# Substitutions in a minibinder against an archaeal NifU C-terminal domain protein

The target is an archaeal NIF system FeS cluster assembly NifU C-terminal domain-containing protein.

Target sequence: MLEKVKEVIEKEVRPALAMEGGNIELVSVDDGMVKVKLSGACAGCCMSQYTLVNFVEATLKEKIPEVKGVVAV

Starting binder sequence: GGSSSSKSAEEKEARRKFKEALRRFKEAVEKLREKKPDSKEADYFDRMADKFDRKFEKSEDIPKMAKLYVRFFDANIDFIEKMIKS

All structures and binding outcomes described here are computational predictions, and none has been measured.

## 1. Y44F and K64F

With Y44F and K64F, predicted binding stays about level. In binder helix 2, Y44 rests against target M47, and F44 also reaches S48 and T51. In helix 3, F64 grazes target K11 and P15, where lysine makes no lasting contact. Binder L68 loses target M19, possibly offsetting these additions. The starting design remains the baseline.

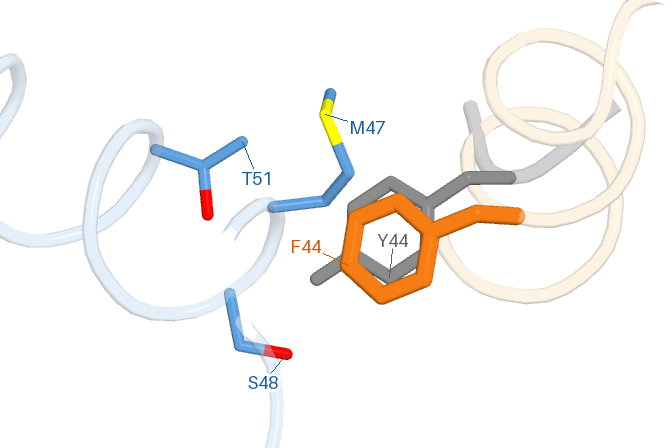
Y44F beside target M47, S48 and T51, with the old side chain in gray, the new one in orange and target residues in blue. Here and below, any dashes link polar atoms that lie close in one sampled model; a bond that most other predictions lack is treated as absent in the text.

## 2. K31R, E41D and F52R

Given K31R, E41D and F52R, the binder is predicted to bind better. In helix 2, R52 replaces a phenyl ring lying against target E20 with a salt bridge. This charge pairing is the most plausible source of the gain, since the shorter D41 only brushes target M47 and position 31, in helix 1, stays off the interface. All three substitutions enter the baseline.

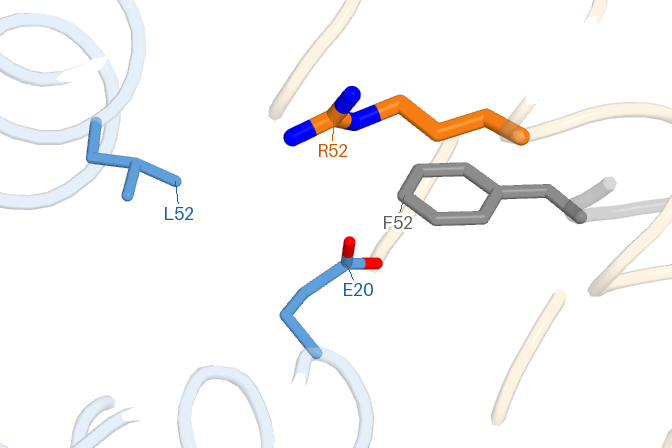
F52R with target E20 and L52.

## 3. Y44E and F72H

Y44E and F72H leave a much weaker predicted binder, with no reliably modelled complex. In the baseline, binder Y44 touches target M47 and hydrogen-bonds to the S48 backbone, while F72 in helix 3 lies against target T51 and F55. Charged or polar replacements probably suit this largely nonpolar surface poorly. Neither is kept.

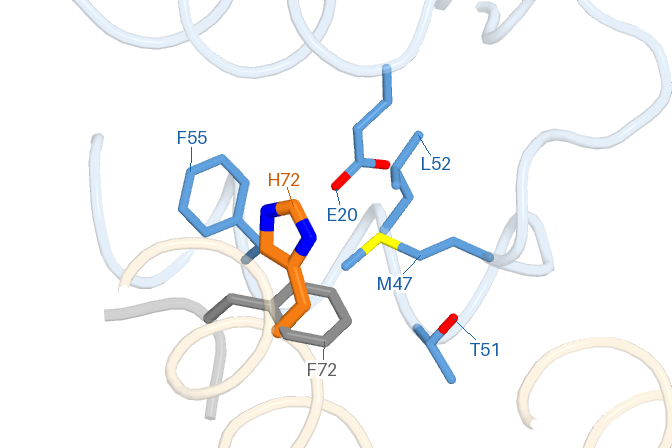
F72H with target E20, M47, T51, L52 and F55.

## 4. Y44F and K64F

When Y44F and K64F are applied to the current baseline, predicted binding goes up. Binder F44 gives up the hydrogen bond to target S48 but sits against both M47 and S48. F64 settles onto target P15, which lysine only skims, and aromatic rings generally pair well with proline. The same pair is neutral in variant 1, so its value appears to depend on the surrounding sequence. Both are carried forward.

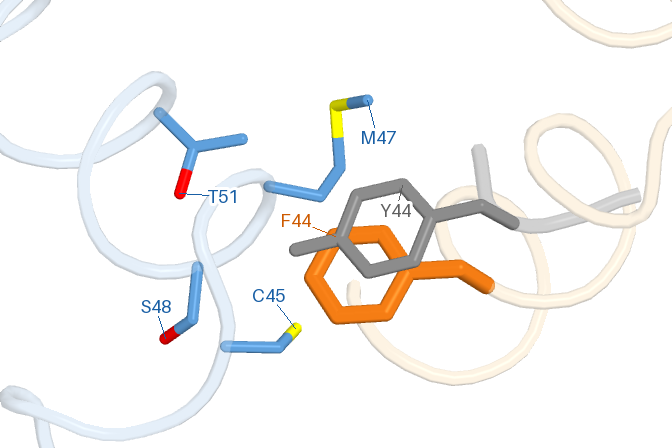
Y44F with target C45, M47, S48 and T51.

## 5. F64S and F79L

If the binder carries F64S and F79L, it is expected to bind far worse. Binder S64 no longer reaches target P15. Farther along helix 3, F79 spans target M47, Y50 and N54, whereas leucine meets only Y50 and T51. Binder N76 also loses its hydrogen bond to target N54. Removing both rings plausibly loosens the helix at either end of its footprint, and the baseline stands.

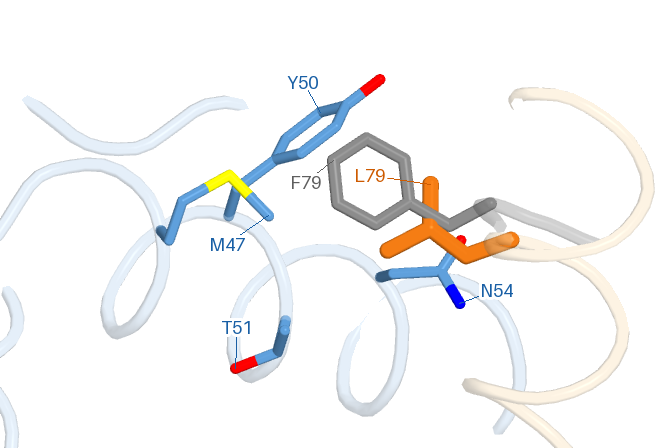
F79L with target M47, Y50, T51 and N54.

## 6. M48G and K67R

M48G and K67R make for a weaker predicted binder. Binder M48 in helix 2 leans on target T51; glycine removes that contact and tends to destabilize helices. In helix 3, K67 forms a salt bridge with target E12, despite lying near the like-charged K63, and R67 holds no lasting contact. Either loss could explain the decline, and the variant is dropped.

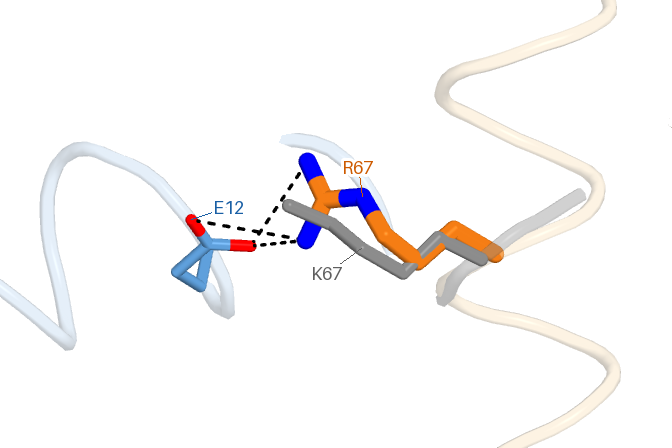
K67R with target E12.

## 7. F44T, A75S and N76L

With F44T, A75S and N76L, predicted binding falls sharply and the binder cannot be placed with confidence. In the baseline, F44 covers target M47 and S48, A75 sits against target N54, and N76 hydrogen-bonds to N54 and the T51 backbone. Threonine offers less surface, serine adds a hydroxyl at a close contact, and leucine's side chain cannot form hydrogen bonds. Their separate effects are unresolved, and none is retained.

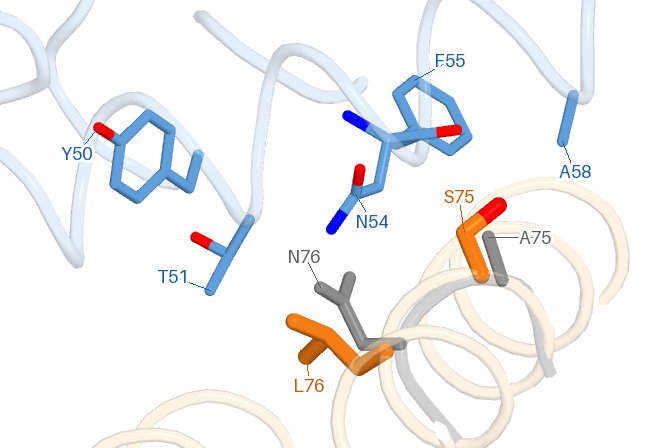
N76L and A75S laid onto the earlier design's pose, with target Y50, T51, N54, F55 and A58.

## 8. K67R and L68A

Given K67R and L68A, the binder is expected to bind better. Binder R67 only grazes target E12, in place of lysine's salt bridge. L68 touches target E12, A16 and F55, while alanine keeps just F55, and binder F64 gains contact with E12. The smaller residue may let helix 3 seat more comfortably. Because K67R also appears in the weaker variant 6, L68A is the likelier contributor. Both join the baseline.

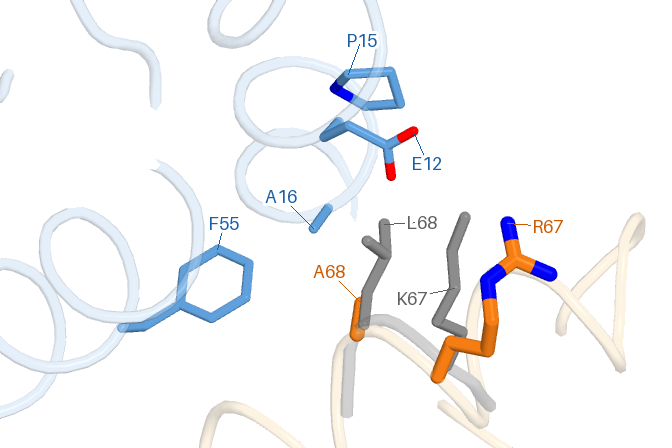
L68A and K67R with target E12, P15, A16 and F55.

## 9. F44V and R71M

F44V and R71M leave a far weaker predicted binder, without a dependable pose. Valine probably cannot cover target M47 and S48 as F44 does. Binder R71 in helix 3 lies along target F55 and T59 and pairs with E62, a salt bridge that methionine cannot make. The cost of each substitution is unknown, and the baseline is unchanged.

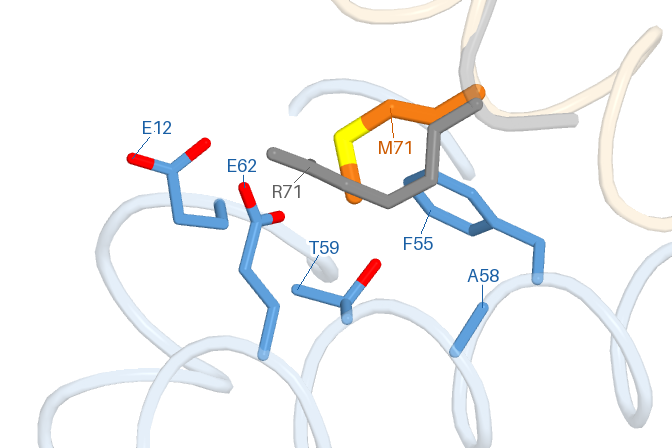
R71M with target E12, F55, A58, T59 and E62.

## 10. F45V and F79L

Under F45V and F79L, predicted binding drops steeply. In binder helix 2, F45 touches target M47 and T51, but valine retains only M47. L79 loses target Y50 and makes only glancing contact with M47, T51 and N54. Binder D41 and M83 pick up M47, apparently without making up for the rings. As in variant 5, leucine seems too small for position 79. Both are discarded.

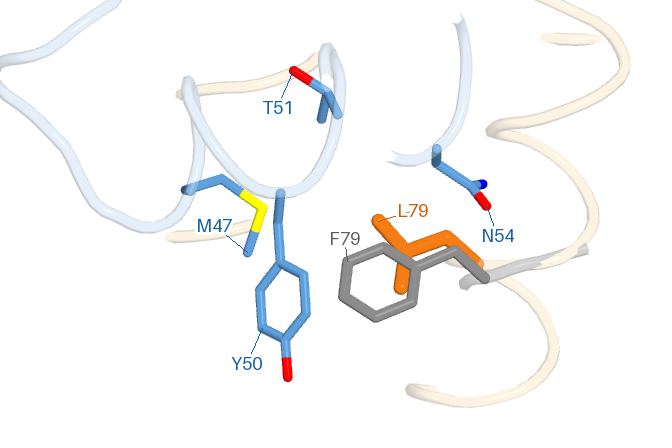
F79L with target M47, Y50, T51 and N54.

## 11. D41Q, M65F, A68I and F79Y

If given D41Q, M65F, A68I and F79Y, the binder is predicted to bind much worse. Binder Q41 meets target M47 more fully, but Y79 loses it while keeping Y50 and N54. In helix 3, F65 keeps target M19 and loses A16, and I68 still touches F55. Binder K55 gains a salt bridge to target E20, while Y69 loses its hydrogen bond to E20 and F64 leaves E12. Added bulk at 65 and 68 may displace the helix. None is kept.

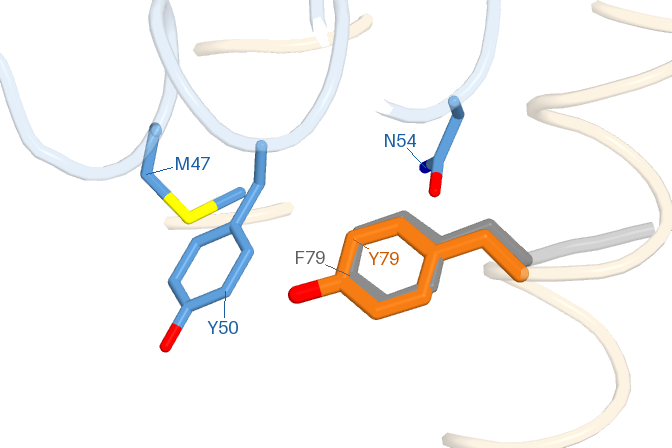
F79Y with target M47, Y50 and N54.

## 12. K51R, K55R, R71I and S86Q

K51R, K55R, R71I and S86Q yield a stronger predicted binder. In helix 2, R51 forms a salt bridge with target E20, which lysine only brushes, and R55 preserves lysine's contact and backbone hydrogen bond with target M19. I71 gives up the salt bridge to target E62 and lies against F55, A58 and E62. The terminal Q86 stays off the interface. Charge pairing at 51, nonpolar contact at 71, or both could account for the gain. All four are carried forward.

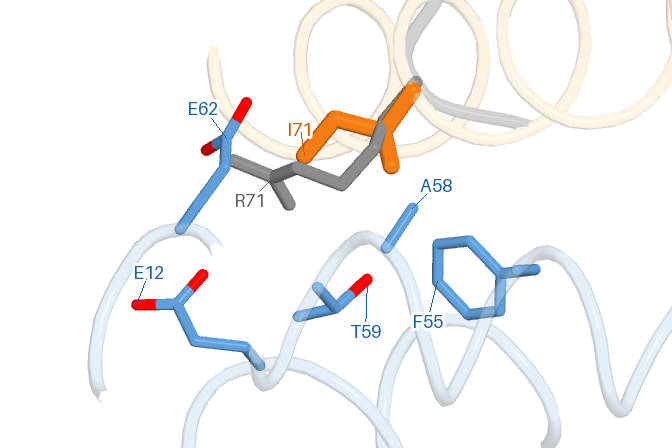
R71I with target E12, F55, A58, T59 and E62.

## 13. F44W, F45G and A68L

With F44W, F45G and A68L, predicted binding is far lower and no trustworthy complex emerges. Binder F44 fits against target M47, S48 and T51, where tryptophan may be too large. F45 contacts the target only lightly, but glycine could weaken helix 2. Leucine restores bulk at 68, opposite target F55. Any of these could be responsible, and the baseline stands.

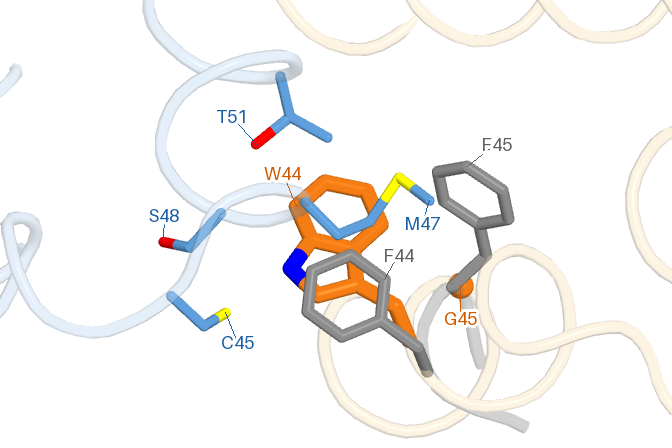
F44W and F45G laid onto the earlier design's pose, with target C45, M47, S48 and T51.

## 14. F44E, R55F and F72Q

Given F44E, R55F and F72Q, the binder is expected to bind far worse, and its placement becomes uncertain. As in variant 3, polar side chains replace the rings facing target M47, T51 and F55, probably undermining the nonpolar center of the interface. Phenylalanine at binder position 55 also cannot supply arginine's hydrogen bond to the target M19 backbone. The variant is dropped.

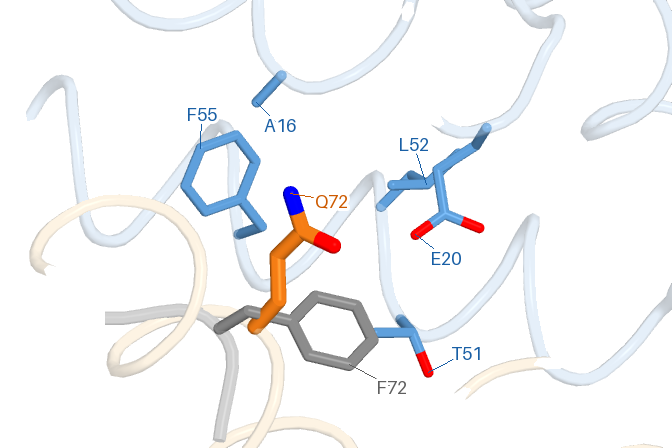
F72Q with target A16, E20, T51, L52 and F55.

## 15. S6N and M65A

S6N and M65A leave a stronger predicted binder. Position 6 in helix 1 has no lasting target contact either way. Binder M65 touches target A16 and M19, whereas alanine keeps only M19, which gains contact with binder Y69 and loses it with R55. A small residue at 65 may give target M19 room to settle against helix 3. Both substitutions enter the baseline.

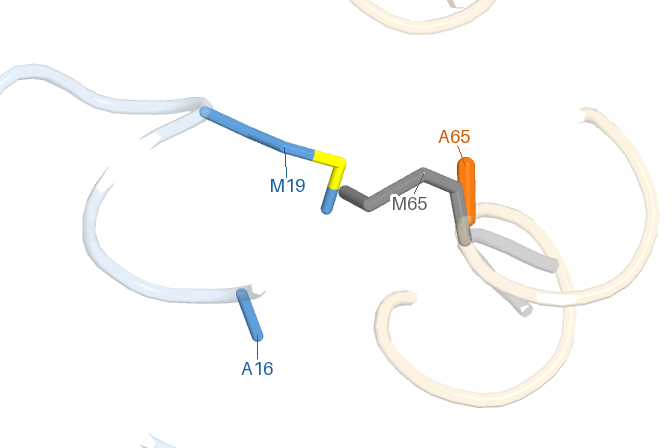
M65A with target A16 and M19.

## 16. E30R and F79M

With E30R and F79M, predicted binding goes down. Binder position 30 in helix 1 stays away from the target. M79 only skims target M47, Y50, T51 and N54, although binder F45 gains contact with M47. A flexible chain probably fills this site less well than a flat ring. Neither is kept.

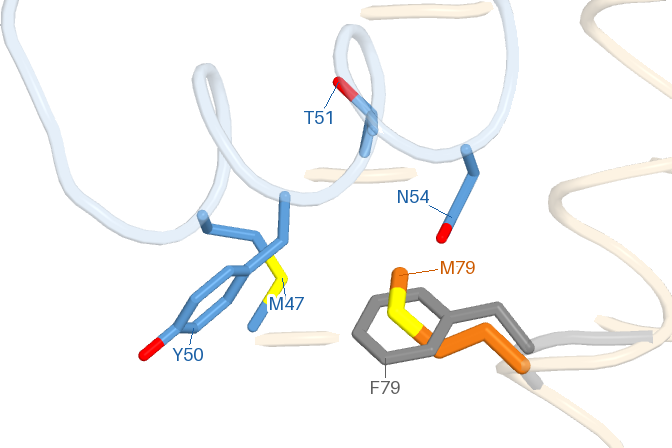
F79M with target M47, Y50, T51 and N54.

## 17. V29I, D53E, S59A and I71R

If the binder receives V29I, D53E, S59A and I71R, it is predicted to bind worse. The first three, in helix 1, helix 2 and a loop, make no lasting target contact. R71 forms salt bridges with target E12 and E62 and keeps F55, but loses A58 and approaches the positive K63. Repulsion and reduced nonpolar contact may outweigh the bridges, consistent with variant 12. The baseline stands.

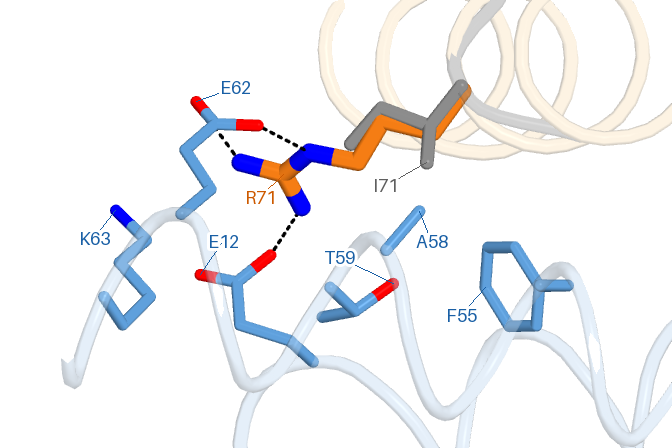
I71R with target E12, F55, A58, T59, E62 and K63.

## Final design and target preferences

Variant 15 is the best overall and is predicted to bind far better than the starting design. It combines the substitutions from variants 2, 4, 8, 12 and 15.

Final binder sequence: GGSSSNKSAEEKEARRKFKEALRRFKEAVERLREKKPDSKDADFFDRMADRRDRRFEKSEDIPFAARAYVIFFDANIDFIEKMIKQ

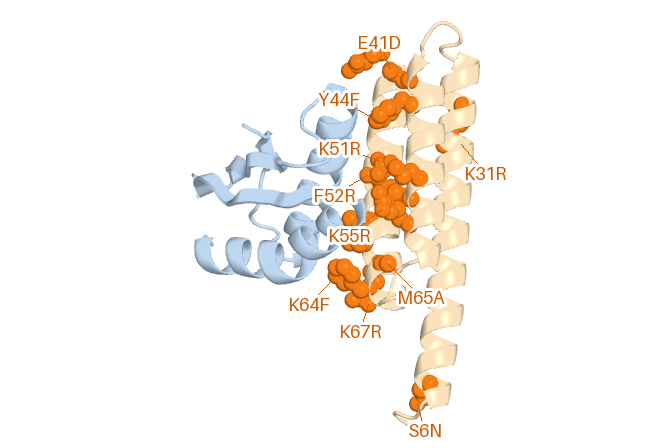
The final complex, with the target in pale blue, the binder in pale orange and side chains that differ from the start as orange spheres.

The predictions favor an interface carried by binder helices 2 and 3, although every variant combines substitutions, so individual preferences are inferred. Phenylalanine suits binder position 44 against target M47 and S48, 64 against P15, 72 against T51, L52 and F55, and 79 against M47, Y50 and N54. Arginines at binder positions 51, 52 and 55 gather around target E20, which also accepts a hydrogen bond from binder Y69. Binder N76 supplies hydrogen bonds to target T51 and N54, and M48 adds nonpolar contact with T51.

Alanine is favored at binder positions 65, 68 and 75, facing target M19, F55 and N54 respectively, and isoleucine at 71, beside target F55 and A58. The predictions argue against polar residues at 44 or 72, small residues or tryptophan at 44, even conservative replacements of F79, added bulk at 65 and 68, and glycine at 45 or 48.